# Tuning an antibody Fv against a Chrysiogenaceae polymerase beta domain

The target is a region of a DNA polymerase beta domain protein from Chrysiogenaceae. The site is a mostly helical surface toward its C-terminus, bordered by loops and strands.

Target sequence: MLHEALKQTNLTAEETRALEKALKQVKTKFAKVVTNAVIYGSTIKQSEPVKRKDLNVLVIMNQKDNDVARSLEEVLEQVDKKIKLDLKILSLEEYVAEAHLESSFYRKVTQEGVEIYKNDELLEPVSS

Starting Fv: VH: QVQLKESGPGLVAPSQSLSITCTVSGFSLKSSVIHWVRQPPGKGLEWLGVIYYIPYPVYNSALMSRLSINRDNSKSQVFLKLNSLQTDDTAIYYCARYVMTDDELFSYWGQGTLVTVSA VL: DIQMTQSPASLSASVGETVTITCRASENVDNKLAWYQHKQGKSPQLLVYNAYNLAEGVPSRFSGSGSGTQFSLKINSLQPEDFGSYYCQHYKRLPITFGGGTKLEIK

Folding the sequences together gives this model.
Amino acid sequence: MLHEALKQTNLTAEETRALEKALKQVKTKFAKVVTNAVIYGSTIKQSEPVKRKDLNVLVIMNQKDNDVARSLEEVLEQVDKKIKLDLKILSLEEYVAEAHLESSFYRKVTQEGVEIYKNDELLEPVSS
Amino acid sequence: QVQLKESGPGLVAPSQSLSITCTVSGFSLKSSVIHWVRQPPGKGLEWLGVIYYIPYPVYNSALMSRLSINRDNSKSQVFLKLNSLQTDDTAIYYCARYVMTDDELFSYWGQGTLVTVSA
Amino acid sequence: DIQMTQSPASLSASVGETVTITCRASENVDNKLAWYQHKQGKSPQLLVYNAYNLAEGVPSRFSGSGSGTQFSLKINSLQPEDFGSYYCQHYKRLPITFGGGTKLEIK
């Protein structure tokens, strides 16, 4: 999934390795929590390589939990010393609140972004 | 120009399934959110569900056991499937896109397609 | 779910009259309320969003008001093309539910 998704991007080998380390942590420590992860940013799909300060990553959790969100930040932002991951962490409920009328954040993430992780086994429909 | 168009089976027997296709043009389906709404004859509008790029679809709770929504971005199509049909599933079915930009709401609707569920 | 109670269910009026349709939400929806016109054989058309903003191309004889749980749509000086059905819809959160509708008929 990761290598196929990254074909759309201009990420460097170092950035790719940082994402590989991050997803390994997600799969080993947060497999019951993280439903989706998306990299985004205005530069990641440009044809020319671009020097970046950090990578923007949306992480979606199945349920709102501030302690788990802090744990995600602590673990994932420390996976690489050179490449900083700038995390945006939302629960499914919070993400849907952004998405249902195509908010500017939703449009930014979907237009700029590439999905790098999905766990269908955790996904539950948001119902009324 | 933004356009949505529904295409459905017309007449379907009870206990079978219906499938309706919403074909879109003038915008990228990948970045869009498509809602489904129906109107039974002589009754009001009923919201059925919504599909995003990410995450999974959200359904009207009364119908969620029978309803699925899927999409194919490469074909610019969204699909509605409703199983175990009954006669009260007869309705005009619409796909719609709602966009809030700079505190202004834009509402785009397909023309609708009538599905009749009858023996 | 947020329930939308719309009244009246039907209304008869003459060309040139002014009518008011009301919509009540079961809980606060702030100003996240839209009004639609739905004529037979056509798709619903947005008239008002954010409770009182007219959508593009909508005649100024339409106006919306209210906030929170109580909302109204007013149509001044009815024209022949205004007859049809009207719906309120909240969009505060999912599901984005509709009122039961008001059928506006010529007297």

Numbering runs sequentially along each chain, with no antibody scheme. All structures and outcomes here come from computation, and none has been checked at the bench.

At the start, heavy-chain CDR-H2 lies across the target's L92, Y95 and V96, while CDR-H1 meets Y106 and T110. CDR-H3 holds the target's L101 and E102, and light-chain CDR-L3 sits beside its H100.

## 1. Heavy-chain Y56K

Heavy-chain Y56, in CDR-H2, rests against the target's L92 and L123 through V126, and hydrogen bonds to the E124 backbone. Against the target, the Y56K variant is predicted to perform better than the starting design.

The lysine finds no lasting partner, and light-chain Y91 and L94 lose their contacts with the target's H100, so the contacts don't explain the gain. Y56K is carried forward.

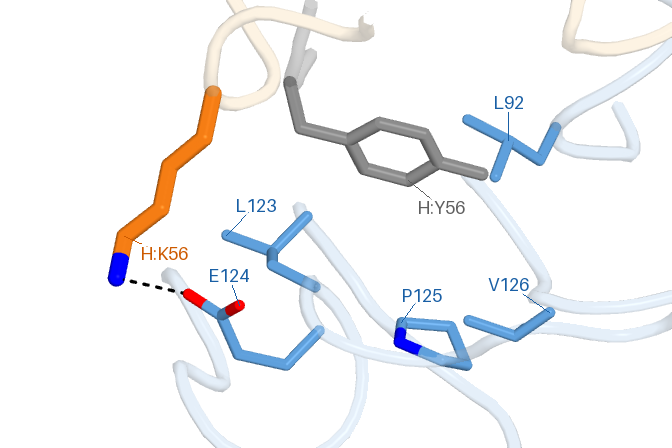
Heavy-chain Y56K, with the old side chain in gray, the new one in orange, and target residues L92 and L123 through V126 in blue. The close-ups each come from a single predicted structure, whose polar contacts are dashed; only those that persist from model to model count as bonds in the text.

## 2. Heavy-chain S32A

Heavy-chain S32, in CDR-H1, only grazes the target's E102 and Y106. S32A probably leaves the Fv binding less tightly than the best design so far, according to the model.

Alanine grazes the same pair, while heavy-chain S31 gains a hydrogen bond to target Q111 and light-chain L94 returns to target H100. Nothing there accounts for the decline. The serine stays.

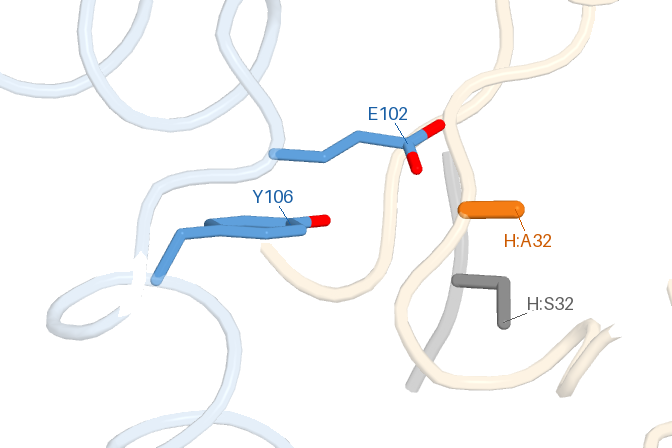
Heavy-chain S32A beside target residues E102 and Y106.

## 3. Heavy-chain S32R

The same serine, at the fringe of target E102 and Y106, now becomes arginine. In the prediction, the S32R variant looks like a far worse binder than the best design so far.

The Fv can no longer be placed reliably. Arginine could in principle pair with E102, but it may be too long for this spot or be repelled by the target's nearby R107.

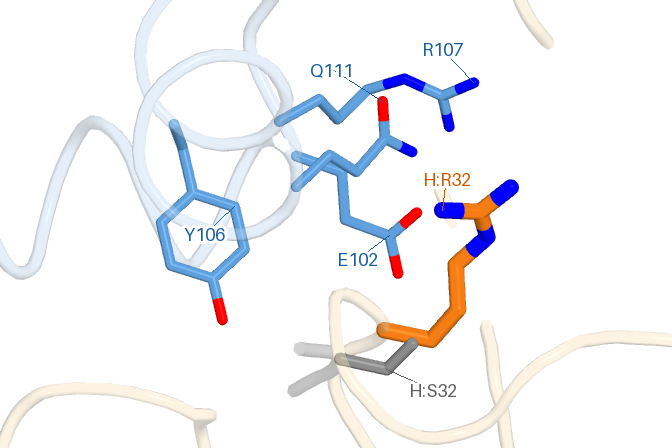
Heavy-chain S32R with target residues E102, Y106, R107 and Q111.

## 4. Heavy-chain I54F, Y98G and T101E

Heavy-chain I54 touches the target's N36, Y95 and E115, with a backbone hydrogen bond to Y95. In CDR-H3, Y98 leans on target L101, and T101 skims target S104 and R107. The triple variant is predicted to perform far worse than the best design so far.

No dependable binding geometry emerges. Glycine removes a ring and may loosen CDR-H3, but this design cannot separate the three mutations.

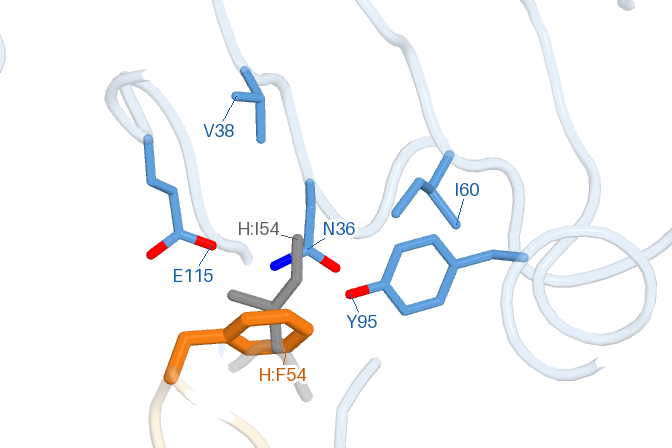
Heavy-chain I54F, overlaid on the earlier design's pose, with target residues N36, V38, I60, Y95 and E115.

## 5. Heavy-chain K56R

Heavy-chain K56 has no consistent target contact at this stage. K56R is expected to leave the Fv binding less tightly than the best design so far.

Arginine keeps the charge, lies against the target's L123 and hydrogen bonds to its backbone. As with tyrosine, extra contact here doesn't bring a better result, and the reason is unclear. Lysine stays.

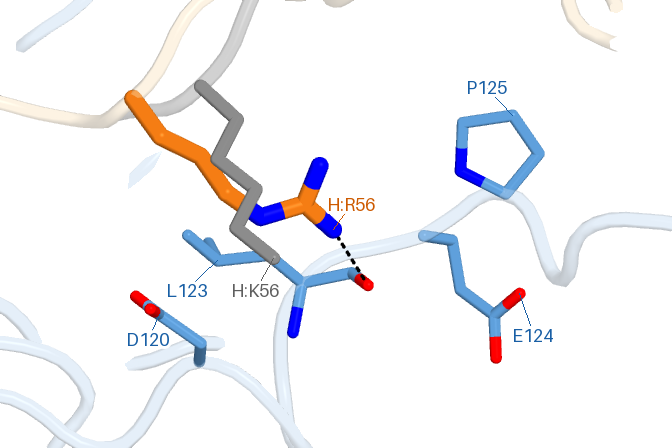
Heavy-chain K56R near target residues D120, L123, E124 and P125.

## 6. Heavy-chain S31N

Heavy-chain S31, in CDR-H1, sits against the target's T110, and its backbone hydrogen bonds to Y106. As modelled, the S31N variant looks like a much worse binder than the best design so far.

Asparagine hydrogen bonds to T110, and heavy-chain M64 reaches target P125, but the backbone bond to Y106 is gone. The larger side chain may keep the loop from settling against the helix.

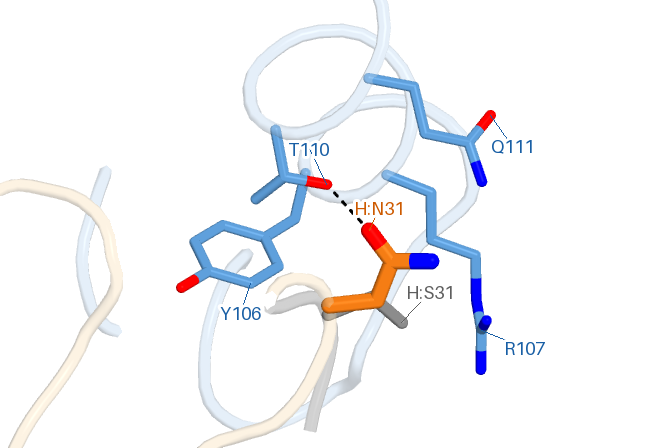
Heavy-chain S31N, with the earlier binder overlaid on the new pose, beside target residues Y106, R107, T110 and Q111.

## 7. Heavy-chain D102M

Heavy-chain D102, in CDR-H3, hydrogen bonds to the target's S104. Against the target, the D102M variant is computed to do worse than the best design so far.

Methionine makes no stable contact, although the light-chain Y91 backbone regains its bond to target H100. The likely cost is trading a good hydrogen bond acceptor for a greasy side chain with nothing to rest on.

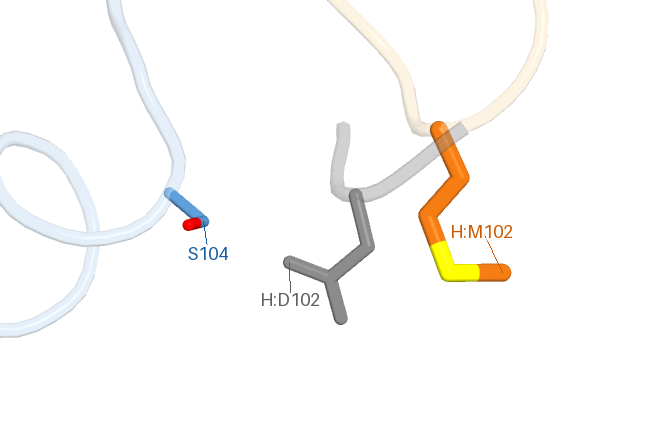
Heavy-chain D102M next to target residue S104.

## 8. Heavy-chain Y52I and Y98G, light-chain R93Y

Heavy-chain Y52 contacts the target's A99, heavy-chain Y98 its L101, and light-chain R93 its E93. Together, these mutations are predicted to leave the Fv binding far less tightly than the best design so far.

The modelled complex is too uncertain to read contacts from. Y98G is shared with design 4, which makes it a suspect, though neither design isolates it.

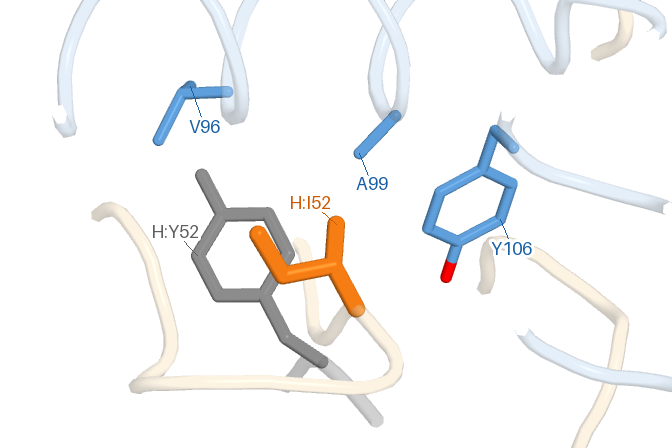
Heavy-chain Y52I with target residues V96, A99 and Y106.

## 9. Heavy-chain S32A, Y53A and I54F

Heavy-chain S32 brushes the target's E102 and Y106. In CDR-H2, Y53 rests on target T110, and I54 on target N36, Y95 and E115. This variant looks, by prediction, like a better binder than the best design so far.

F54 keeps the backbone bond to Y95 and spreads over the target's V38, L58, I60, Y95, V109, T110 and E115. A53 still touches T110 and adds a backbone bond to Y106, while A32 stays peripheral. Heavy-chain S31 also gains a bond to the T110 backbone.

Plausibly, the ring fills a largely hydrophobic patch while its smaller neighbor lets the loop approach. Credit belongs to the set, however, which includes a mutation that was unfavorable alone. All three are carried forward.

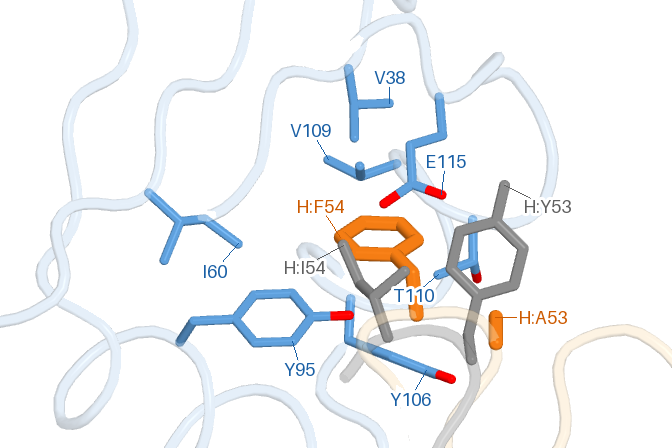
Heavy-chain I54F and Y53A among target residues V38, I60, Y95, Y106, V109, T110 and E115.

## 10. Heavy-chain V33I, R97S and Y98D

Heavy-chain V33 lies against the target's E102 and Y106, with a backbone bond to E102. Heavy-chain R97 forms a salt bridge with that glutamate, and Y98 now touches target H100 and L101. The variant is predicted to perform far worse than the best design so far.

It has no trustworthy docked arrangement. Removing a positive charge and adding a negative one near E102 could well be responsible, though the individual effects are unresolved.

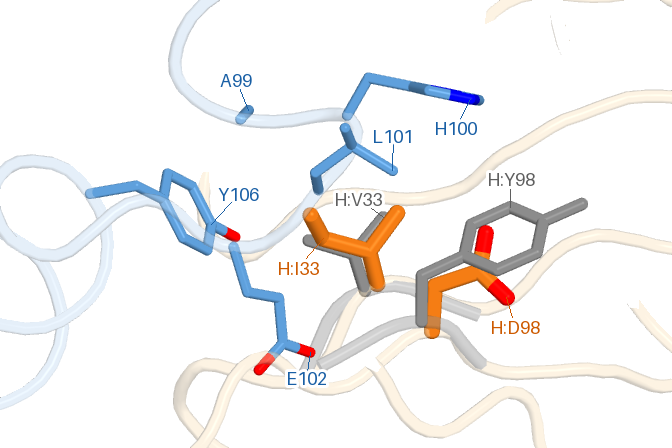
Heavy-chain V33I and Y98D with target residues A99, H100, L101, E102 and Y106.

## 11. Heavy-chain Y98G

Here heavy-chain Y98, which leans on the target's H100 and L101, changes alone. Y98G is expected to leave the Fv binding much less tightly than the best design so far.

Glycine merely skims target E102. Heavy-chain H35 and R97 lose their packing against target H100 and E102, respectively, and new CDR-H2 contacts with target L92 and V96 don't compensate. The tyrosine probably braces its neighbors as well as touching the target. Its loss could be enough to explain designs 4 and 8.

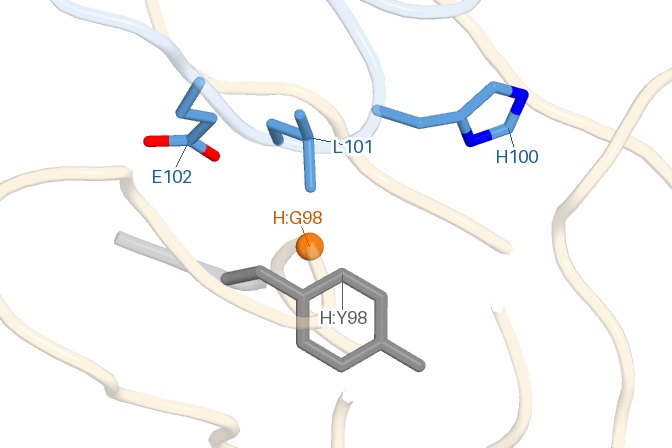
Heavy-chain Y98G beside target residues H100, L101 and E102.

## 12. Heavy-chain Y52I and P55V

In CDR-H2, heavy-chain Y52 touches the target's A99, and heavy-chain P55 its Y95 and L123. In the model, the double variant looks like a better binder than the best design so far.

I52 nestles among target Y95, V96, A99 and Y106, and V55 covers target L92 and Y95. The backbones of heavy-chain A53 and F54 gain bonds to target Y95 and N36, respectively, while heavy-chain S31 gives up its bonds to Y106 and the T110 backbone.

Branched aliphatic side chains seem to suit this helical face, and removing proline may let the loop adjust. Neither mutation is tested alone, and both are kept.

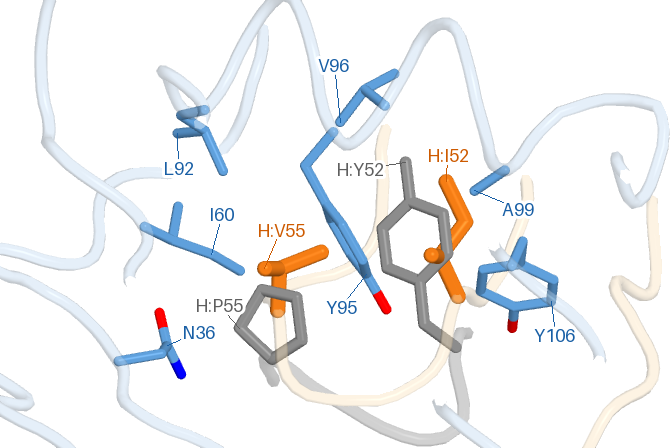
Heavy-chain Y52I and P55V with target residues N36, I60, L92, Y95, V96, A99 and Y106.

## 13. Light-chain L94T

Light-chain L94, in CDR-L3, rests on the target's V96 and H100. Against the target, the L94T variant is predicted to perform on par with the best design so far.

Threonine keeps both contacts, suggesting that this spot tolerates a smaller, more polar residue. Leucine is retained.

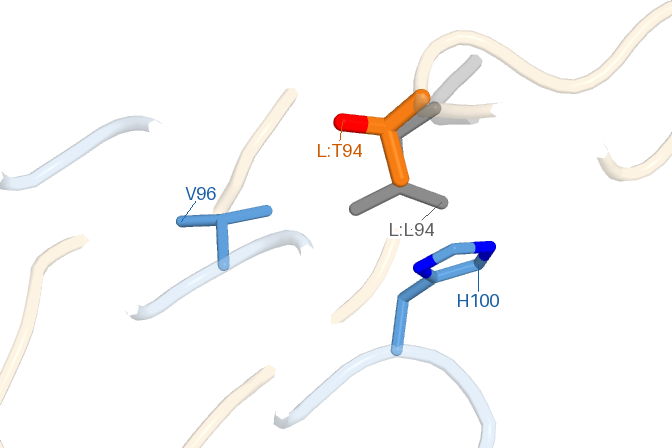
Light-chain L94T against target residues V96 and H100.

## 14. Heavy-chain S31Q, A53W and V58A

Heavy-chain S31 now hydrogen bonds to the target's T110 and Q111. Heavy-chain A53 touches Y106 and T110 and makes backbone bonds to Y95 and Y106, while heavy-chain V58 meets target V126. These mutations probably leave the Fv binding far less tightly than the best design so far, going by the model.

Q31 swaps the serine's hydrogen bonds for a backbone bond to Y106 and contact with T110. W53 keeps its backbone bonds but stops packing against Y106, and A58 loses V126. Crowding along the helix and the lost hydrophobic contact are both plausible causes. None of the three is kept.

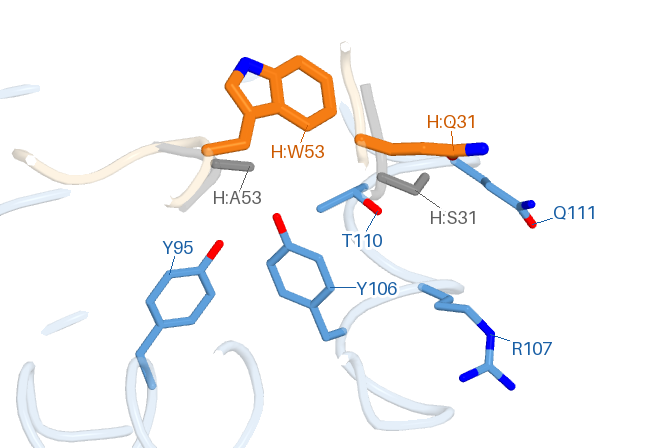
Heavy-chain A53W and S31Q with target residues Y95, Y106, R107, T110 and Q111.

## What the predictions favor

Design 12 is the best overall and is predicted to bind far better than the start. It carries heavy-chain S32A, Y52I, Y53A, I54F, P55V and Y56K.

Final Fv: VH: QVQLKESGPGLVAPSQSLSITCTVSGFSLKSAVIHWVRQPPGKGLEWLGVIIAFVKPVYNSALMSRLSINRDNSKSQVFLKLNSLQTDDTAIYYCARYVMTDDELFSYWGQGTLVTVSA VL: DIQMTQSPASLSASVGETVTITCRASENVDNKLAWYQHKQGKSPQLLVYNAYNLAEGVPSRFSGSGSGTQFSLKINSLQPEDFGSYYCQHYKRLPITFGGGTKLEIK

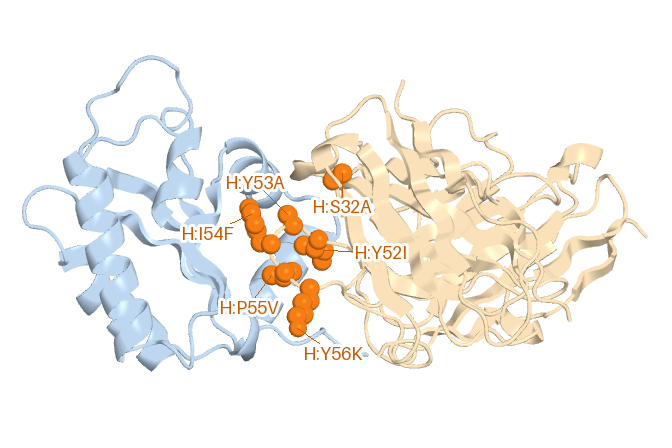
The final complex, with the target in pale blue, the Fv in pale orange, and side chains that differ from the start as orange spheres.

The predictions favor a hydrophobic CDR-H2 whose backbone hydrogen bonds to the target's N36, Y95 and Y106. On the heavy chain, that means branched aliphatic residues at 52 and 55, a small one at 53 and phenylalanine at 54, all supported as combinations. Lysine is preferred over tyrosine or arginine at 56.

Around the target's L101 and E102, they favor keeping the heavy-chain R97 salt bridge and the backbone bonds from heavy-chain V33 and M100. Heavy-chain Y98 is worth keeping too, although it shows no steady contact in the final model. CDR-H1 does best with serine at 31 and a small residue at 32, while light-chain 94 accepts leucine or threonine.

On the heavy chain, the predictions argue against larger residues at 31 or 32, glycine at 98, and methionine in place of the hydrogen bonding aspartate at 102.